Researcher: The target is the transcription elongation factor GreA from Pseudomonadota: MIDVTKMPNNGRVIFGATVTVLNLDSDEEQTYRIVGDDEADFKQNLISVNSPIARGLIGKEEDDVVVIKTPGGEVEFEVIKVEYL

The starting nanobody, numbered sequentially along its chain, is: EVQLQASGGGFVQPGGSLRLSCAASGSTSNIYGIGWFRQAPGKEREFVSAITNGRKVVSYYADSVKGRFTISRDNSKNTVYLQMNSLRAEDTATYYCAPYRPWLDDGRPAYWGQGTQVTVSS

Predicted complex (target, then binder):
Amino acid sequence: MIDVTKMPNNGRVIFGATVTVLNLDSDEEQTYRIVGDDEADFKQNLISVNSPIARGLIGKEEDDVVVIKTPGGEVEFEVIKVEYL
Amino acid sequence: EVQLQASGGGFVQPGGSLRLSCAASGSTSNIYGIGWFRQAPGKEREFVSAITNGRKVVSYYADSVKGRFTISRDNSKNTVYLQMNSLRAEDTATYYCAPYRPWLDDGRPAYWGQGTQVTVSS
């Protein structure tokens, strides 16, 4: 298990990171923490590392734009902030 | 807790139209988006359309319904509508609505209430 609170924050999205994204279609900001499947809880914004958006976010840095394929088309998100909380 | 109720189904001939309603009650402040899904007998549930509730309203559609279905919302009534035009036999299904974010749920919501039956038959 990785404890991100003991890692230097270099701005990269990794497992356990807390990421603020901007949905470029809707102009909504949302903050998610990337967790394992068993820890996911949509009501607390804990998202599975295997979710579509988390798969696209891993390895990205602040200011990167990610494109997520969905059944209804592509959705673009900008990485606004990465925190190791 | 939010409760979503789908309604407006019925029988219609091919080429006809129906409008479905998804009414929300309870605490709606936590709902970012609403999705419509459908399930025909013997088939898996599939995504139909979704609409967001942000600064800009964005609508998403499955390829099979683009150009025929229009999703909309009326925030004053906490209701999302699905206008279904040019209906075909293959649109026959039970239709469900649910809180939904396509980028989180991999095309699947968790669990929802009862659906409304749409039957397209000559």

Modeller: Every structure and every effect on binding here is a computed estimate, plausible but not measured.

Researcher: What does W103K do in the binder's CDR3?

Modeller: Predicted affinity decreases sharply. Trp103 hydrogen-bonds to target Tyr32, makes a backbone hydrogen bond with target Ile53, and rests against that residue, Val75 and Phe77. Lysine yields no reliable pose, presumably because a flexible, charged chain suits this hydrophobic patch poorly.

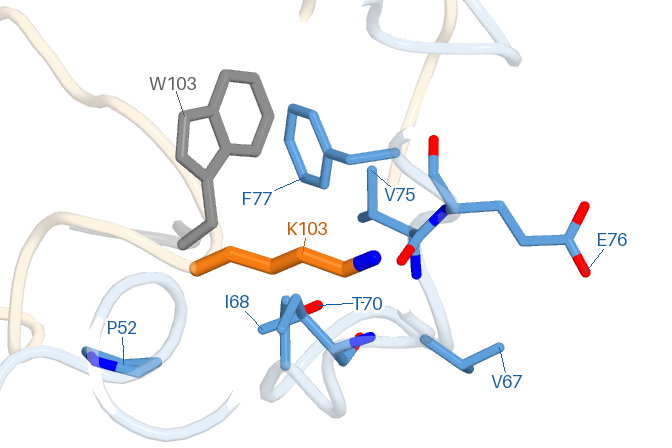
W103K laid onto the earlier pose near target Val75 and Phe77, with the old side chain gray, the new one orange and target residues blue. Throughout, dashed lines are the polar contacts of just the one model drawn; the text goes by what most predictions agree on, which may be fewer bonds.

Researcher: And W103Y?

Modeller: It is a much poorer predicted binder. Its placement is too uncertain to show which of tryptophan's contacts survive, but an aromatic ring alone appears insufficient.

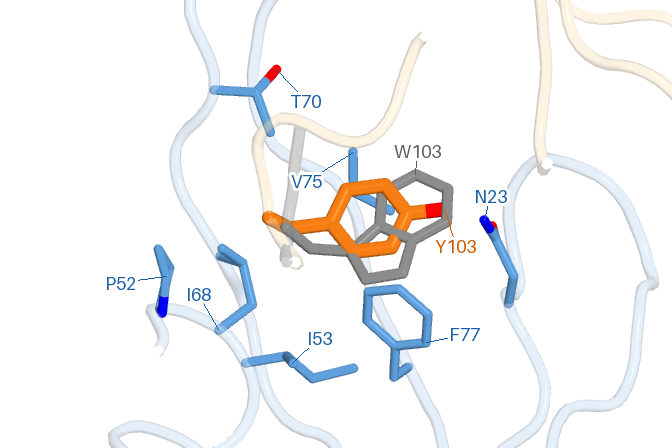
W103Y with target Ile53, Val75 and Phe77.

Researcher: What about G54H in CDR2?

Modeller: Predicted affinity is lower. Gly54 only grazes target Glu28, and the histidine variant has no dependable pose. The loop may need glycine's small size or flexibility, though the contacts cannot confirm that.

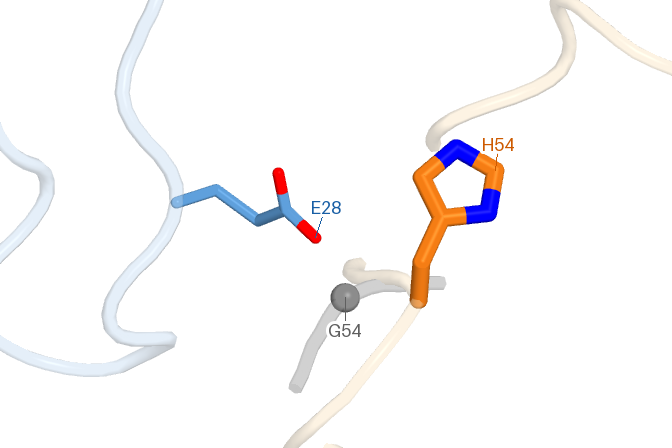
G54H laid onto the earlier pose beside target Glu28.

Researcher: How does S29F fare in CDR1?

Modeller: It is computed to be favorable and enters the working design. Neither serine nor phenylalanine touches the target consistently, and binder Leu104 loses its contact with target Phe42, so the contacts leave the gain unexplained.

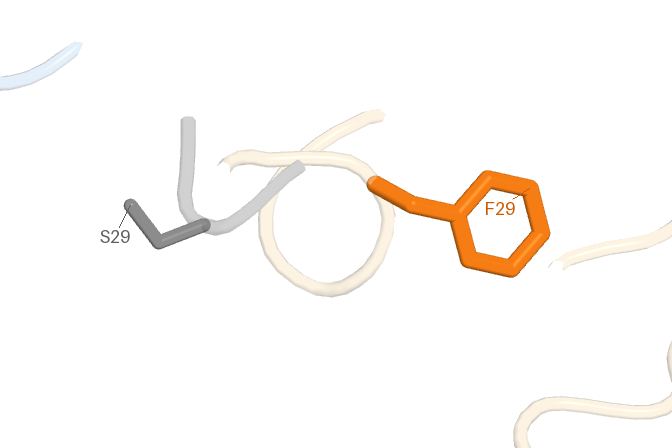
S29F, with the old binder laid onto the new pose and no target residue near enough to draw.

Researcher: With Phe29 in place, what does R101V do in CDR3?

Modeller: Predicted affinity increases, and Val101 is carried forward. Arginine only brushes target Phe42, whereas valine settles against it, suggesting that this ring prefers a nonpolar neighbor. Binder Leu104 also returns to Phe42, and binder Tyr32 and Tyr60 gain hydrogen bonds to target Gln30 and Asp25, respectively. A salt bridge between binder Asp106 and target Arg55 is lost.

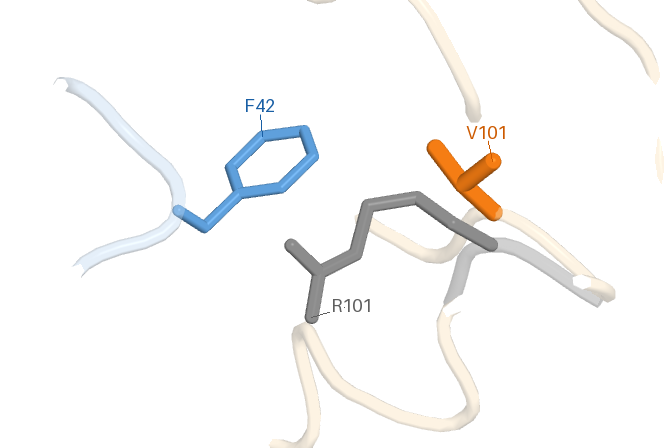
R101V beside target Phe42.

Researcher: And D105G, further along that loop?

Modeller: It is predicted to be tolerated, without a gain, so Asp105 stays. Aspartate leans on target Pro52 and glycine hardly reaches it, which implies that this contact contributes little.

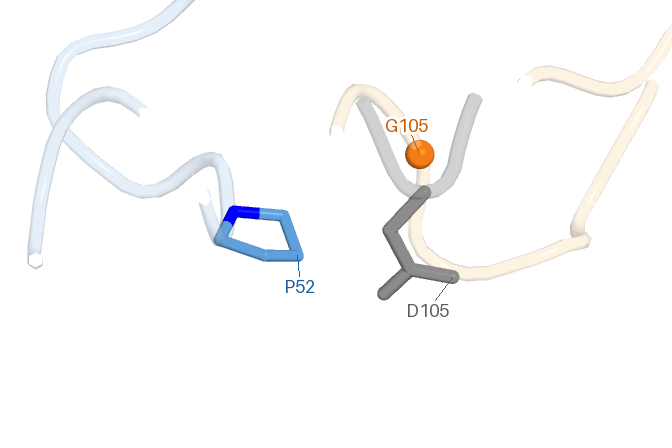
D105G beside target Pro52.

Researcher: What happens with V101F?

Modeller: Predicted affinity is about the same, and valine stays. Either side chain lies against target Phe42, but with phenylalanine the hydrogen bonds to target Gln30 and Asp25 disappear. Nonpolar character seems to matter more here than bulk.

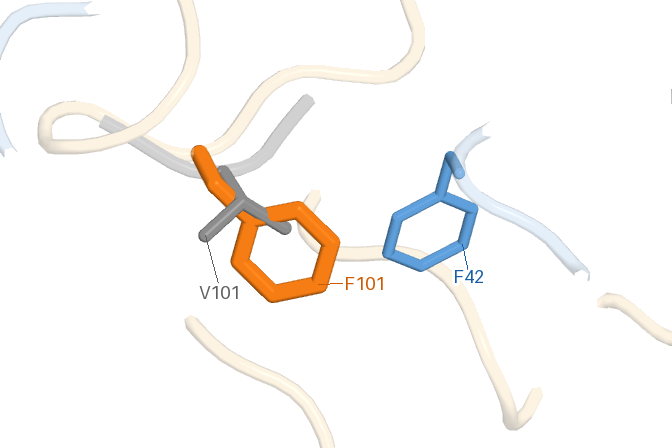
V101F beside target Phe42.

Researcher: What about Y32F in the binder's CDR1?

Modeller: The replacement is computed to be neutral and is not kept. Without the hydroxyl, the hydrogen bond to target Gln30 gives way to ring contact with target Phe42. Binder Lys56 loses its salt bridge to target Asp27, binder Tyr60 its bond to target Asp25, and binder Val101 its contact with Phe42. Those interactions may be individually modest, or offset by the new packing.

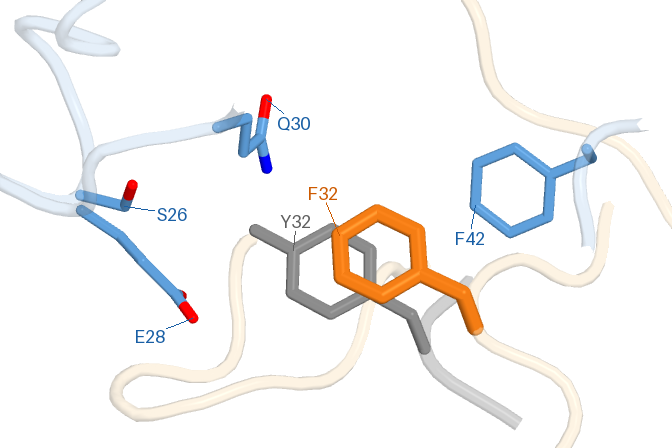
Y32F with target Glu28, Gln30 and Phe42.

Researcher: And L104I in CDR3?

Modeller: Predicted affinity hardly moves, so leucine remains. Isoleucine keeps leucine's contacts with target Tyr32 and Phe42 and also reaches target Ile47. Binder Ile31 meets Phe42, and binder Lys56 gains a backbone hydrogen bond to target Glu28, while binder Tyr32 trades its bond to target Gln30 for contact with target Lys43. Either isomer appears to suit this aromatic surface.

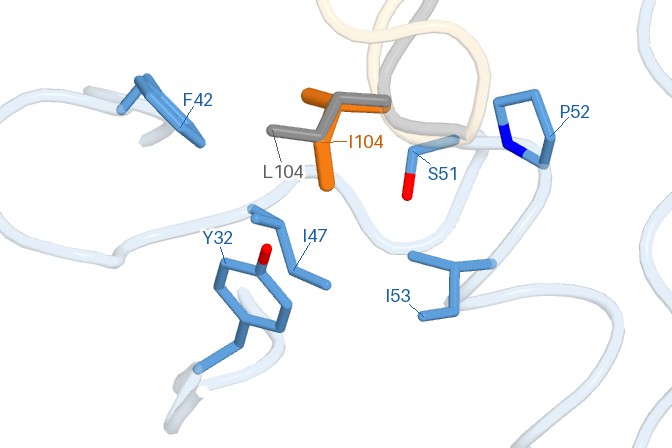
L104I with target Tyr32, Phe42 and Ile47.

Researcher: What does W103Y do now that the working design has Phe29 and Val101?

Modeller: It is predicted to be damaging. Tyrosine retains the backbone bond and the packing on target Ile53, Val75 and Phe77, but lacks the hydrogen bond to target Tyr32. Binder Tyr60 and Val101 also let go of target Asp25 and Phe42. Tyrosine's hydroxyl probably cannot stand in for tryptophan's ring NH.

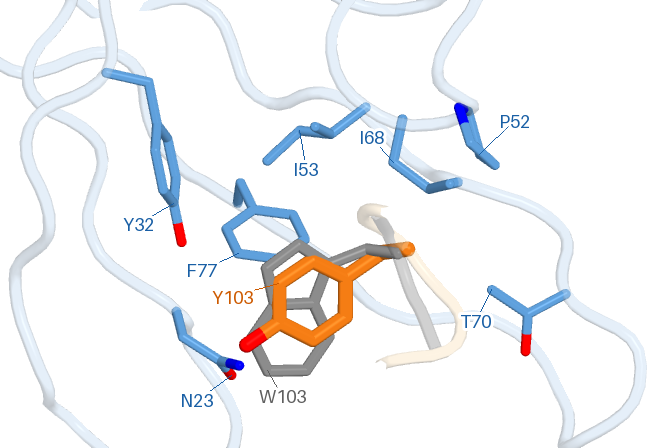
W103Y with target Tyr32, Ile53 and Phe77.

Researcher: How about R55Y/L104I, in the binder's CDR2 and CDR3?

Modeller: This is a better predicted binder, and both replacements join the working design. Binder Arg55 only skims target Asp27 and Glu28, while tyrosine lies against Glu28. Ile104 covers target Tyr32 and Phe42 as leucine does. Since L104I alone is neutral, Tyr55 is the likelier contributor, perhaps through closer packing, though it may depend on the pairing.

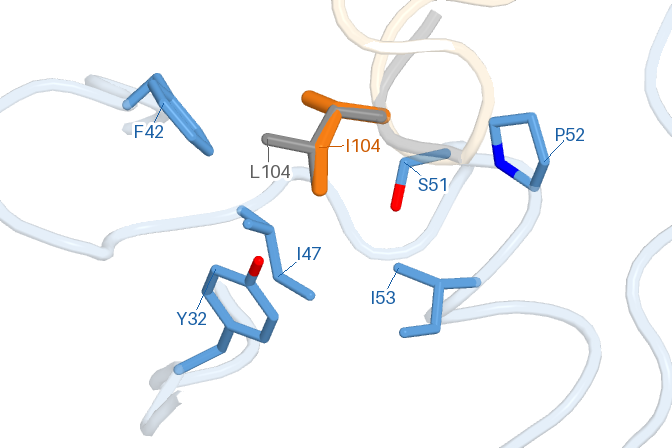
The L104I part of R55Y/L104I, with target Tyr32, Phe42 and Ile47.

Researcher: From there, what does D106Y do in CDR3?

Modeller: Predicted affinity decreases. In the working design, Asp106 again forms a salt bridge with target Arg55. Tyrosine exchanges it for contact with target Pro52. Binder Lys56 gains a backbone bond to target Glu28, but binder Tyr32 loses its bonds to Glu28 and Gln30. The ring seemingly cannot repay the lost charge pairing and hydrogen bonds.

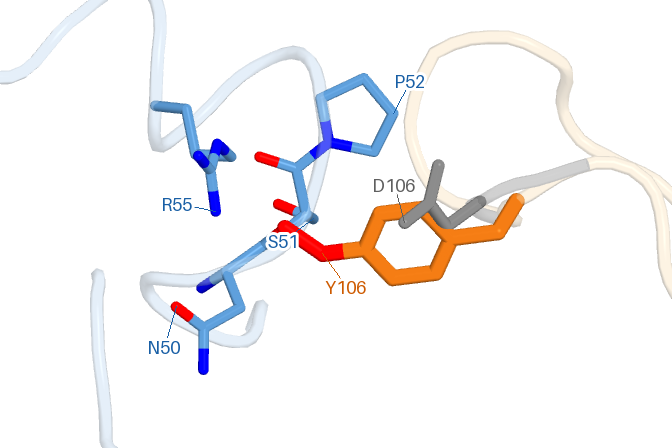
D106Y with target Pro52 and Arg55.

Researcher: And W103F?

Modeller: Predicted affinity is far lower. Phenylalanine keeps the backbone bond and packing with target Ile53 and still touches Phe77, but it misses target Val75 and cannot hydrogen-bond to target Tyr32. Binder Val58 and Tyr60 both lose target Asp25. Tryptophan's breadth and its hydrogen-bond donor probably both matter.

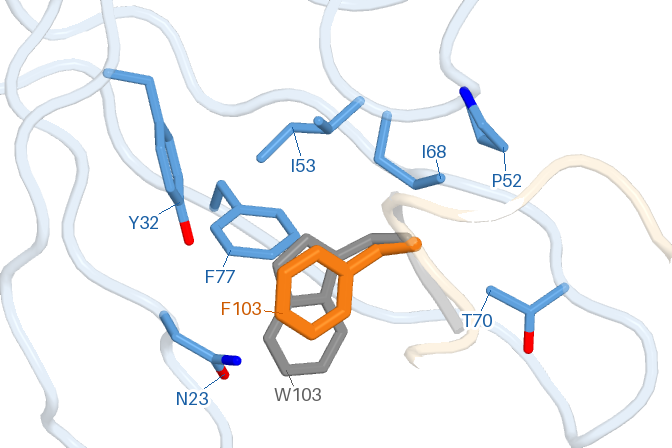
W103F with target Tyr32, Ile53 and Phe77.

Researcher: What about D105I?

Modeller: It is computed to be strongly unfavorable. Asp105 now scarcely meets target Pro52, and isoleucine lies against target Phe42 instead. Binder Ile31, Tyr32 and Lys56 pick up contacts with target Phe42, Lys43 and Glu28, respectively, but the binder tyrosines' hydrogen bonds to target Asp25, Glu28 and Gln30 vanish. Since glycine is tolerated earlier, the likely trouble is the branched hydrophobic side chain rather than the missing charge.

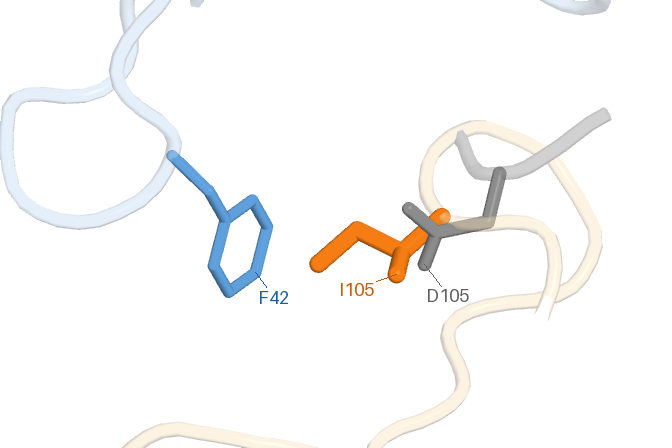
D105I beside target Phe42.

Researcher: How does V58L/Y100G fare, across CDR2 and CDR3?

Modeller: Predicted affinity decreases greatly. Leu58 touches target Asp25 and Ser26 just as valine does, while Gly100 gives up tyrosine's faint contact with target Pro71. The binder shifts: its Ile31 meets target Phe42 and its Tyr32 meets the target's Tyr32, but the tyrosine hydrogen bonds to target Asp25, Glu28 and Gln30 break. Glycine might loosen CDR3, or leucine might fit less well, and neither replacement can be singled out.

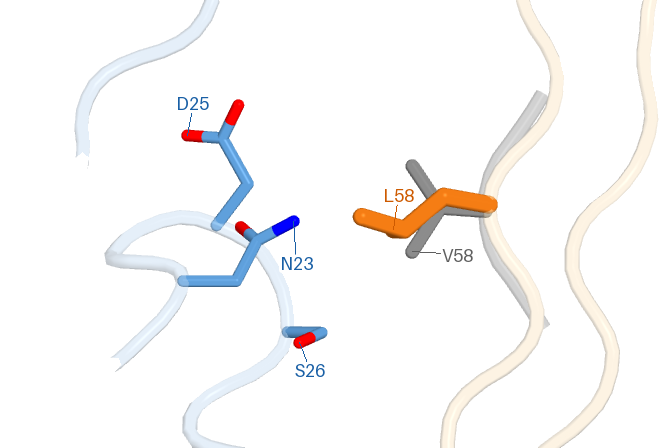
The V58L part of V58L/Y100G, with target Asp25 and Ser26.

Researcher: And W103Q?

Modeller: It is predicted to be severely damaging, and no trustworthy pose emerges. Glutamine can donate a hydrogen bond, but presumably lacks the broad ring that tryptophan lays over target Ile53, Val75 and Phe77.

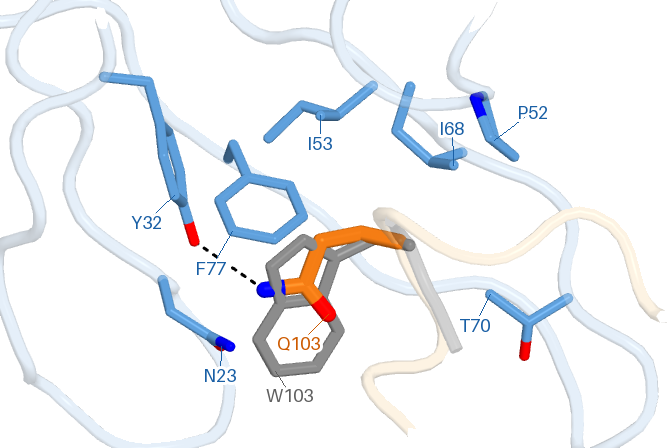
W103Q with target Tyr32, Ile53 and Phe77.

Researcher: Which design comes out best overall?

Modeller: The one carrying S29F/R55Y/R101V/L104I, a far better predicted binder than the start, with a confidently modelled interface: EVQLQASGGGFVQPGGSLRLSCAASGSTFNIYGIGWFRQAPGKEREFVSAITNGYKVVSYYADSVKGRFTISRDNSKNTVYLQMNSLRAEDTATYYCAPYVPWIDDGRPAYWGQGTQVTVSS

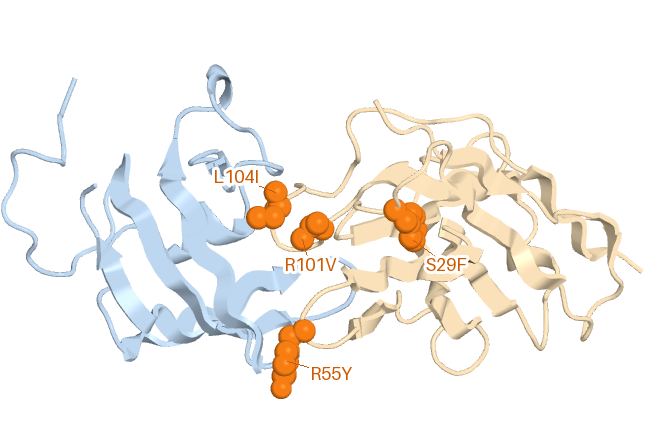
The final complex, with the target pale blue, the binder pale orange and side chains that differ from the start as orange spheres.

Researcher: What does this target want from a binder?

Modeller: Above all, the predictions favor tryptophan at binder position 103, covering target Ile53, Val75 and Phe77 while hydrogen-bonding to target Tyr32. Around target Phe42 they favor nonpolar side chains: valine or phenylalanine at 101, and leucine or isoleucine at 104. They also favor aspartate at 106, opposite target Arg55, and probably tyrosine at 55, against target Glu28. Phe29 helps for reasons the contacts do not reveal.

Along the target's polar stretch from Asp25 to Gln30, the modelled binder uses Tyr32 and Tyr60 for hydrogen bonds, Lys56 for a salt bridge and Val58 for packing, although phenylalanine also serves at 32. Binder Phe47 and Pro102 rest on the target loop from Thr70 to Gly72.

The predictions argue against lysine, glutamine or a smaller aromatic ring at 103, histidine at 54, isoleucine at 105, tyrosine at 106 and the V58L/Y100G pair. Added hydrophobic contact does not by itself raise predicted affinity, particularly when hydrogen bonds are lost in exchange.